User: The target is accessory secretory protein Asp3 from Lactococcus, possibly a single domain of it.

Target sequence: MNFEVKWTPEMMEYYKHGSTVEHLEGKQVVFFKNNMLSPGATLAKWISNPNYQGGRGFMQLPLLEKGKRYQVKLQAKASPKPEPLLKITFYNRVEEVIGIQIISKGKGHFTYPMRAYAYAIELLNHGIQELFFQSIVIASDSR

Starting minibinder sequence: SLKRELTERLRRAAYNPYIRGDLVGQFVEMIEDEDDDAEIRRLAQAFLVLAAEPNAAGEARRRAA

Predicted starting complex, target first:
Amino acid sequence: MNFEVKWTPEMMEYYKHGSTVEHLEGKQVVFFKNNMLSPGATLAKWISNPNYQGGRGFMQLPLLEKGKRYQVKLQAKASPKPEPLLKITFYNRVEEVIGIQIISKGKGHFTYPMRAYAYAIELLNHGIQELFFQSIVIASDSR
Amino acid sequence: SLKRELTERLRRAAYNPYIRGDLVGQFVEMIEDEDDDAEIRRLAQAFLVLAAEPNAAGEARRRAA
Repeated sequence: MNFEVKWTPEMMEYYKHGSTVEHLEGKQVVFFKNNMLSPGATLAKWISNPNYQGGRGFMQLPLLEKGKRYQVKLQAKASPKPEPLLKITFYNRVEEVIGIQIISKGKGHFTYPMRAYAYAIELLNHGIQELFFQSIVIASDSR
Repeated sequence: SLKRELTERLRRAAYNPYIRGDLVGQFVEMIEDEDDDAEIRRLAQAFLVLAAEPNAAGEARRRAA
């Protein structure tokens, strides 16, 4: 499996206060600028909530198999360095957090927990002012 | 040293039952692998923000049964 997570114009969960967001190159690249964010603030968030994704015909995040390991890669360029952190949060059926995986330097791995019902991916500010975002790639690690 | 000071402070945070131990461990590893003091400070600051979030501070660490 290979899925590209996109920042679409319809996306509602990004940091808006003092931010500039422009969709470039036919909406293939998102330019985000904010000079006032502190480290750790969420730039953008994607949610896998099955109740909301199924009703729109558009999927922000792919469906993942419990207990499987995945590779994740941020395809983006930041200025000034470093790139944003990725925060992957796993939830059970009652929306309690059962795990968090942080990915630094733009790529890493995670295992989808056996008890996970949903997950979210956040871009965390890590000292950037500008970001050219293309995608977050999620791929099966078994191949 | 800055690295040693910050990793010790993060490890002490692992005794707080409202801070996720897996979050602490991951940030300690990232800081220990980093040589740039500015990056180390940014990582430590990101940890403080994440540890203060209500959903991230839930049942992240439990005492031994």

Expert: All structures and outcomes here are computed, and none has been checked by experiment.

User: What happens with isoleucine in place of the binder's Asp22 and glutamate in place of Gln26?

Expert: The pair is predicted to destabilize the complex severely, leaving no reliable pose. In the binder's second helix, Asp22 only grazes the target's Gly99 and Ile100, while Gln26 hydrogen-bonds to Gln101 and the backbone of Ile100 and Ile102. Glutamate lacks glutamine's donor group and may break that network, though the two substitutions are not separated here.

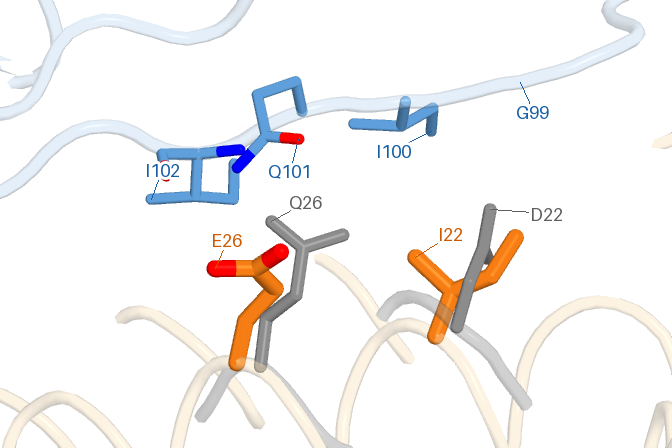
Isoleucine 22 and glutamate 26 overlaid on the earlier pose near target residues Gly99 to Ile102, with old side chains gray, new ones orange and the target blue. Dashes in these pictures mark polar contacts in a single prediction; a bond that most other predictions lack is treated as absent in the text.

User: What about proline in place of Leu50?

Expert: Strong destabilization is predicted, again without a dependable pose. Leu50, in the third helix, rests against the target's Leu124. Proline probably gives up that hydrophobic contact and distorts the helix, since it has no backbone NH.

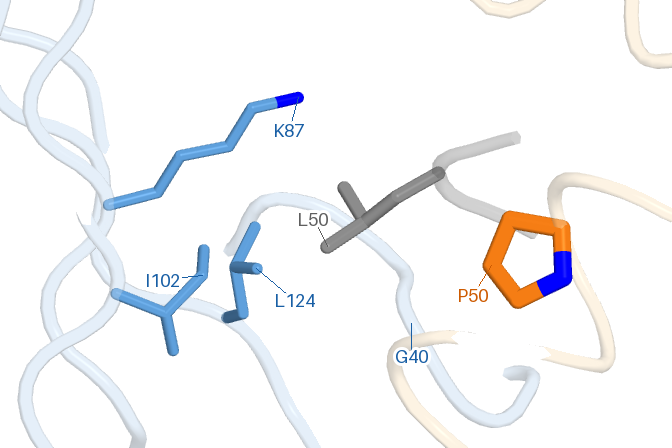
Proline in place of Leu50, with the target's Gly40, Lys87, Ile102 and Leu124.

User: And isoleucine in place of Asp22, with glutamine in place of Pro54?

Expert: This is predicted to stabilize the complex greatly, and it becomes the working design. Ile22 and Gln54 both settle against the target's Ile100, which the aspartate hardly reached and the proline had no steady contact with. The binder's Tyr18 gains a hydrogen bond to the Ile98 backbone and Phe47 meets Ile102, while Arg20, Leu23 and Phe27 lose contacts.

A hydrophobic residue plausibly suits Ile100 better than a charged one, and removing proline may steady the third helix, but the credit cannot be divided. Ile22 is evidently acceptable, which points toward Glu26 as the earlier problem.

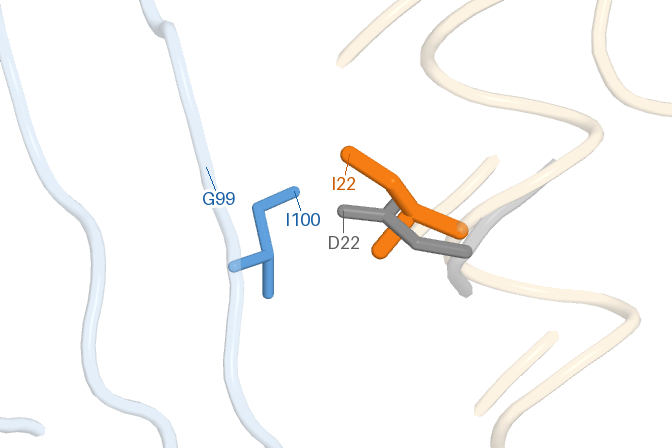
Isoleucine in place of Asp22, beside the target's Gly99 and Ile100.

User: How does tryptophan in place of Tyr18 fare, with methionine in place of Gln45?

Expert: Predicted stability is about the same, so neither is kept. Trp18, in the second helix, trades the hydrogen bond to the target's Ile98 for broader contact along Val97 to Gly99. Met45 touches Pro39 as glutamine did, and the binder's Arg61 lets go of Val94 and Glu96. Gains and losses may cancel.

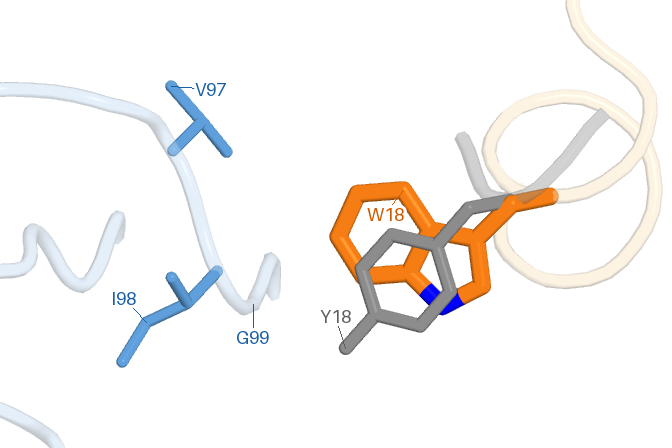
Tryptophan in place of Tyr18, beside the target's Val97, Ile98 and Gly99.

User: What about glutamine in place of Tyr18 and valine in place of Ile22?

Expert: Together they are predicted to destabilize the complex. Gln18 loses tyrosine's hold on the target's Ile98, and the shorter Val22 scarcely reaches Ile100. Less hydrophobic coverage of this strand is a likely cause, though either substitution could be responsible.

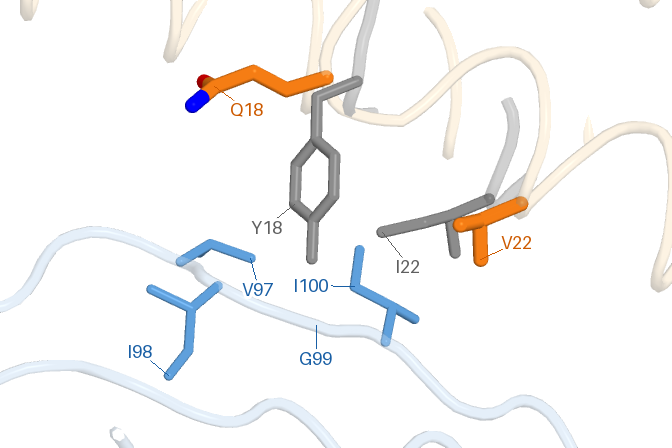
Glutamine 18 and valine 22, with target residues Val97 to Ile100.

User: And tryptophan in place of Tyr18, with valine in place of Ala46?

Expert: The prediction is a less stable complex. In the third helix, Val46 contacts the target's Pro39, Gly40, Leu85 and His126, where alanine made only glancing contact. However, Trp18 finds no steady partner this time, Ile22 leaves Ile100, and Phe47 and Leu50 leave Ile102. The binder seems to shift, and neither substitution can be blamed alone.

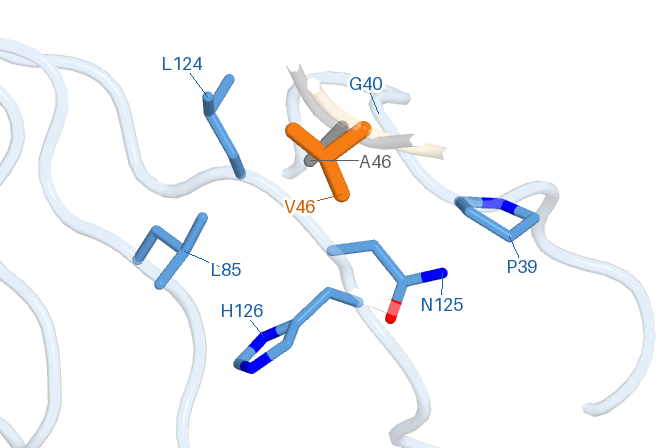
Valine in place of Ala46, among the target's Pro39, Gly40, Leu85 and Leu124 to His126.

User: What does isoleucine in place of Gln54 do?

Expert: It is predicted to destabilize the complex sharply. Ile54 still touches the target's Ile100, but the binder's Tyr18, Ile22 and Leu50 lose their packing against Ile98, Ile100 and Leu124, respectively. A side chain that branches close to the backbone may crowd this spot and displace its neighbors.

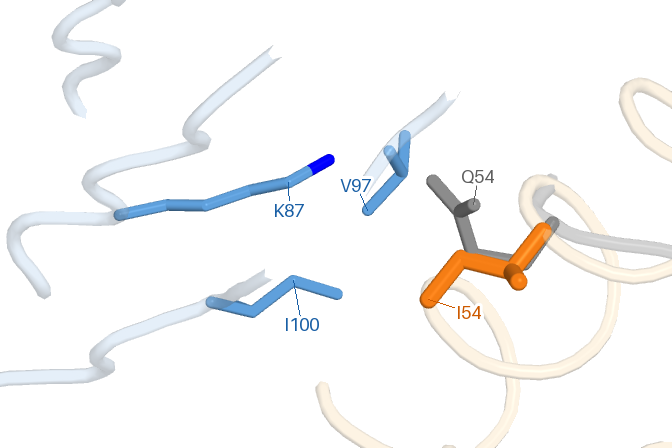
Isoleucine in place of Gln54, with the target's Lys87, Val97 and Ile100.

User: Suppose isoleucine in place of Gln54 comes with glutamate in place of Leu50?

Expert: That design is predicted to be far less stable, with no trustworthy pose. In the working design, Leu50 nestles against the target's Lys87, Ile102 and Leu124. Glutamate would put a charge on a largely hydrophobic patch, but Ile54 is already damaging alone, so glutamate's share is unknown.

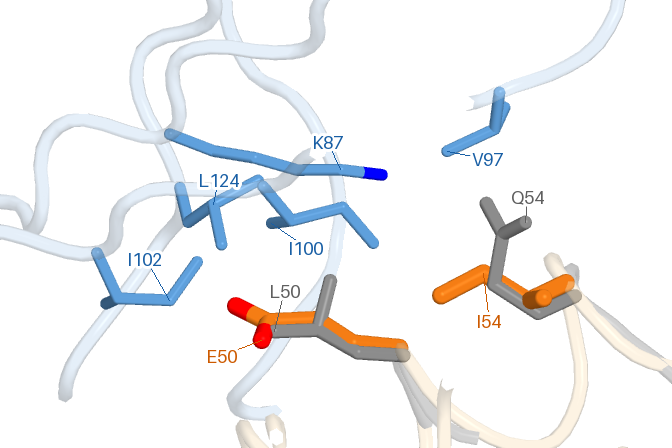
Glutamate 50 and isoleucine 54 overlaid on the earlier pose, near the target's Lys87, Val97, Ile100, Ile102 and Leu124.

User: How about tryptophan in place of Ile22 and histidine in place of Leu43?

Expert: These are predicted to destabilize the complex heavily, and no convincing pose emerges. Ile22 lay against the target's Ile100, and Leu43, in the third helix, against Leu85 and His126. Tryptophan may be too bulky, histidine too polar, or both.

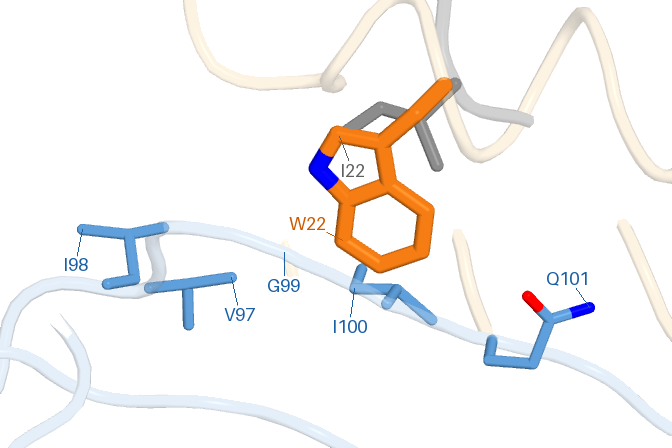
Tryptophan in place of Ile22, overlaid on the earlier pose beside target residues Val97 to Gln101.

User: And leucine in place of Met30?

Expert: Destabilization is predicted. Met30 reaches from the second helix to the target's Ile102 and Ser104, which leucine only brushes. Methionine's longer, more flexible chain probably spans that gap better.

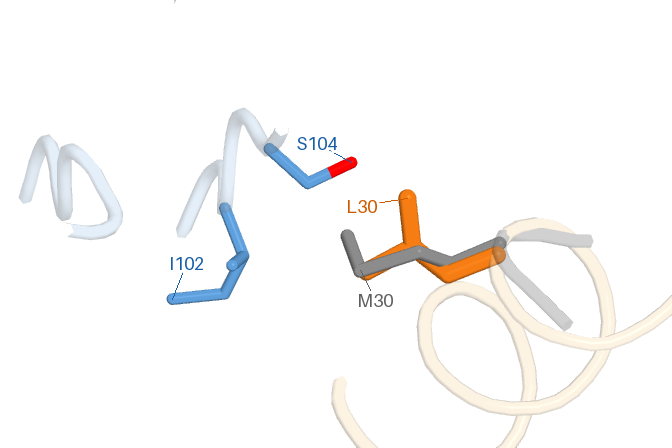
Leucine in place of Met30, beside the target's Ile102 and Ser104.

User: What about arginine in place of Ala46?

Expert: A large loss of stability is predicted, with no reliable pose. Ala46 faces the target's Pro39, Gly40 and Leu85, a mostly nonpolar recess that likely has no room for a long, charged side chain.

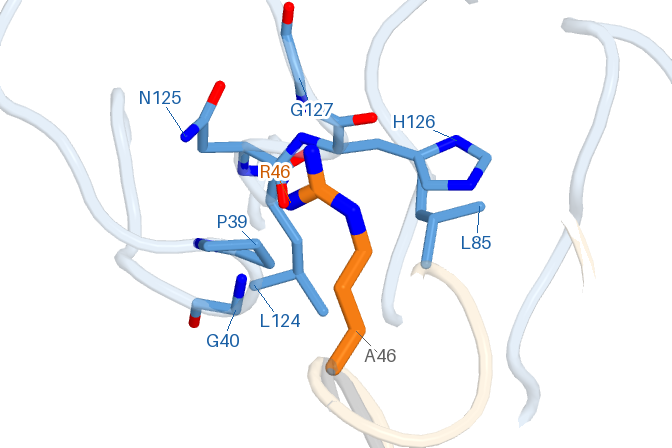
Arginine in place of Ala46, overlaid on the earlier pose among the target's Pro39, Gly40, Leu85 and Leu124 to Gly127.

User: What happens with proline in place of Glu39?

Expert: It is predicted to destabilize the complex. Glu39, early in the third helix, hydrogen-bonds to the target's His126. Proline makes no steady contact, and the binder's Arg42 also leaves His126, suggesting that glutamate helps secure this end of the helix.

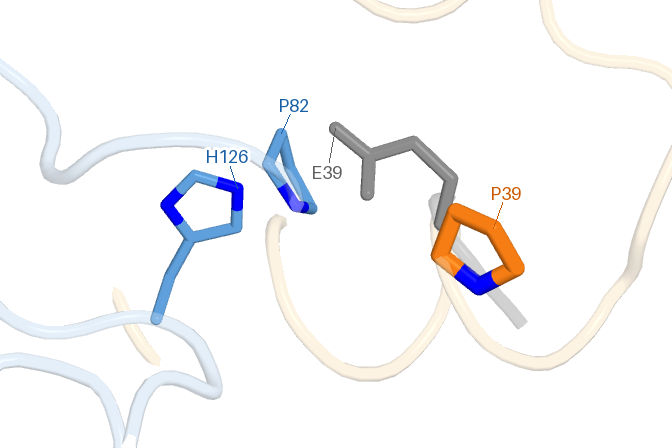
Proline in place of Glu39, with the target's Pro82 and His126.

User: And tyrosine in place of Val49?

Expert: The complex is predicted to be much less stable. Val49, in the third helix, touches the target's Gly40, and tyrosine extends this to Ser38 and Ala41. Yet the binder's Tyr18 loses Ile98 and Phe47 loses Ile102, as Arg20 and Phe27 pick up contacts. The rigid ring may push the binder into a poorer position.

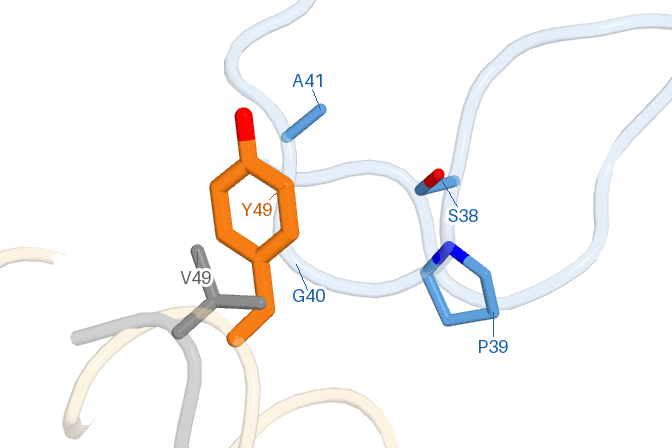
Tyrosine in place of Val49, beside target residues Ser38 to Ala41.

User: What about arginine in place of Val49?

Expert: This is predicted to stabilize the complex, and it joins the working design. Arg49 keeps valine's contact with the target's Gly40, adds Ala41 and hydrogen-bonds to Ser38. Its flexible chain can probably follow this loop without disturbing the rest of the interface.

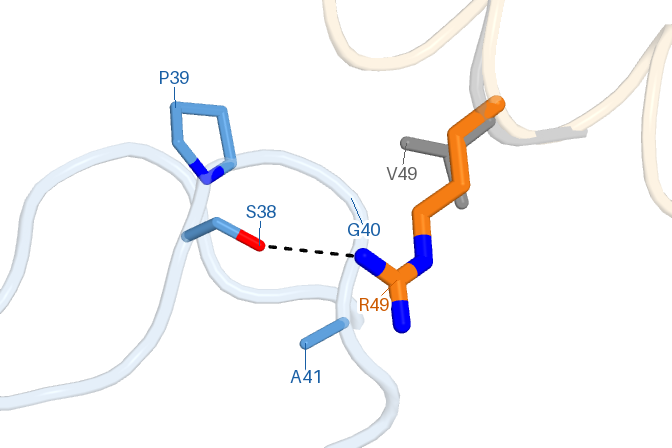
Arginine in place of Val49, beside target residues Ser38 to Ala41.

User: How does isoleucine in place of Ala46 fare?

Expert: Stabilization is predicted, so it is carried forward alongside Arg49. Ile46 fits against the target's Pro39, Gly40, Leu85 and His126, apparently filling space that alanine left open. The binder's Arg42 gains Pro39, while Leu43 loses Leu85 and Arg49 loses its hydrogen bond to Ser38. Valine reached the same residues in a design that fared worse, but that one also carried Trp18 and lacked Arg49.

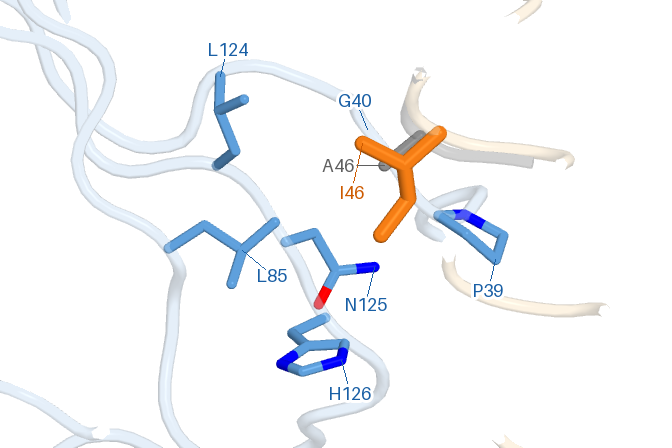
Isoleucine in place of Ala46, among the target's Pro39, Gly40, Leu85 and Leu124 to His126.

User: And threonine in place of Ile46?

Expert: Predicted stability is essentially unchanged, and isoleucine stays. Thr46 gives up the target's Pro39 and His126 but keeps Gly40 and Leu85, and hydrogen-bonds to the Gly40 backbone. Arg49 also regains its bond to Ser38. These polar contacts may offset the lost packing.

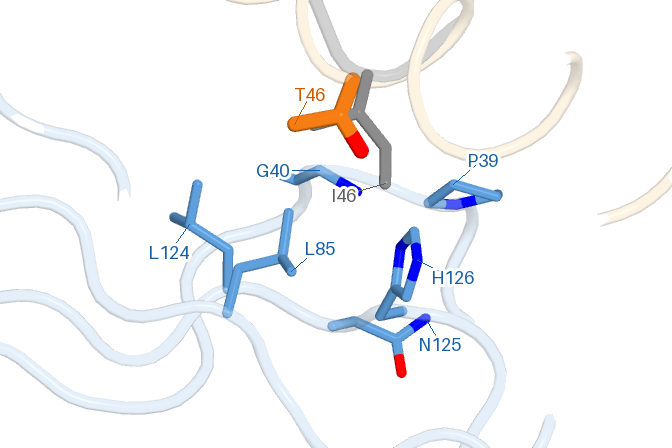
Threonine in place of Ile46, among the target's Pro39, Gly40, Leu85 and Leu124 to His126.

User: What does leucine in place of Tyr18 do?

Expert: It is predicted to leave stability about where it is, so tyrosine remains. Leu18 still leans on the target's Ile98 without the hydrogen bond, which suggests that bond is dispensable. Elsewhere, Ile22 gains contact with Gly99, while the binder's Glu53 loses its salt bridge to Lys87 and Arg61 its bond to the Glu95 backbone.

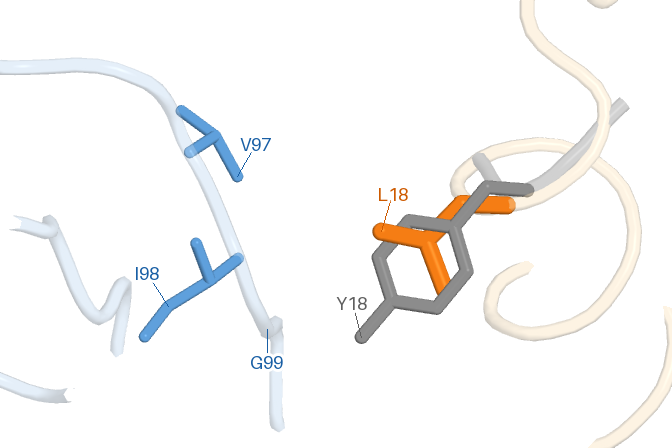
Leucine in place of Tyr18, beside the target's Val97, Ile98 and Gly99.

User: Which design is best overall?

Expert: The one carrying Ile22, Ile46, Arg49 and Gln54. It is predicted to form a far more stable complex than the starting design, with a confidently modelled interface.

Its sequence is: SLKRELTERLRRAAYNPYIRGILVGQFVEMIEDEDDDAEIRRLAQIFLRLAAEQNAAGEARRRAA

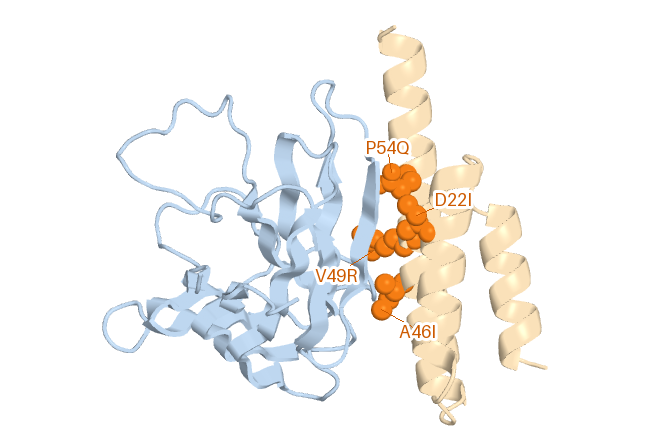
The final complex, with the target pale blue, the binder pale orange and the side chains that differ from the start as orange spheres.

User: So what does this target want from a binder?

Expert: The predictions favor hydrophobic coverage of the target's strand from Ile98 to Ile102, using tyrosine or leucine at binder position 18, isoleucine at 22, methionine at 30 and phenylalanine at 47. Gln26 supplies hydrogen bonds to that strand's backbone, Gln54 rests on Ile100, and Leu50 covers Ile102 and Leu124.

Near the target's Ser38 to Ala41 loop, they favor isoleucine or threonine at 46 and flexible arginine at 49. The binder's Glu39 holds His126, while Glu53 and Arg61 form salt bridges with Lys87 and Glu96, though those last two residues are never varied.

They disfavor proline at 39 or 50, leucine at 30, arginine at 46, tyrosine at 49 and isoleucine at 54. Glutamate at 26 or 50, tryptophan at 22 and histidine at 43 are suspect, but appear only in pairs. Above all, the predictions favor added contact that leaves the binder's hold on the Ile98 to Ile102 strand intact.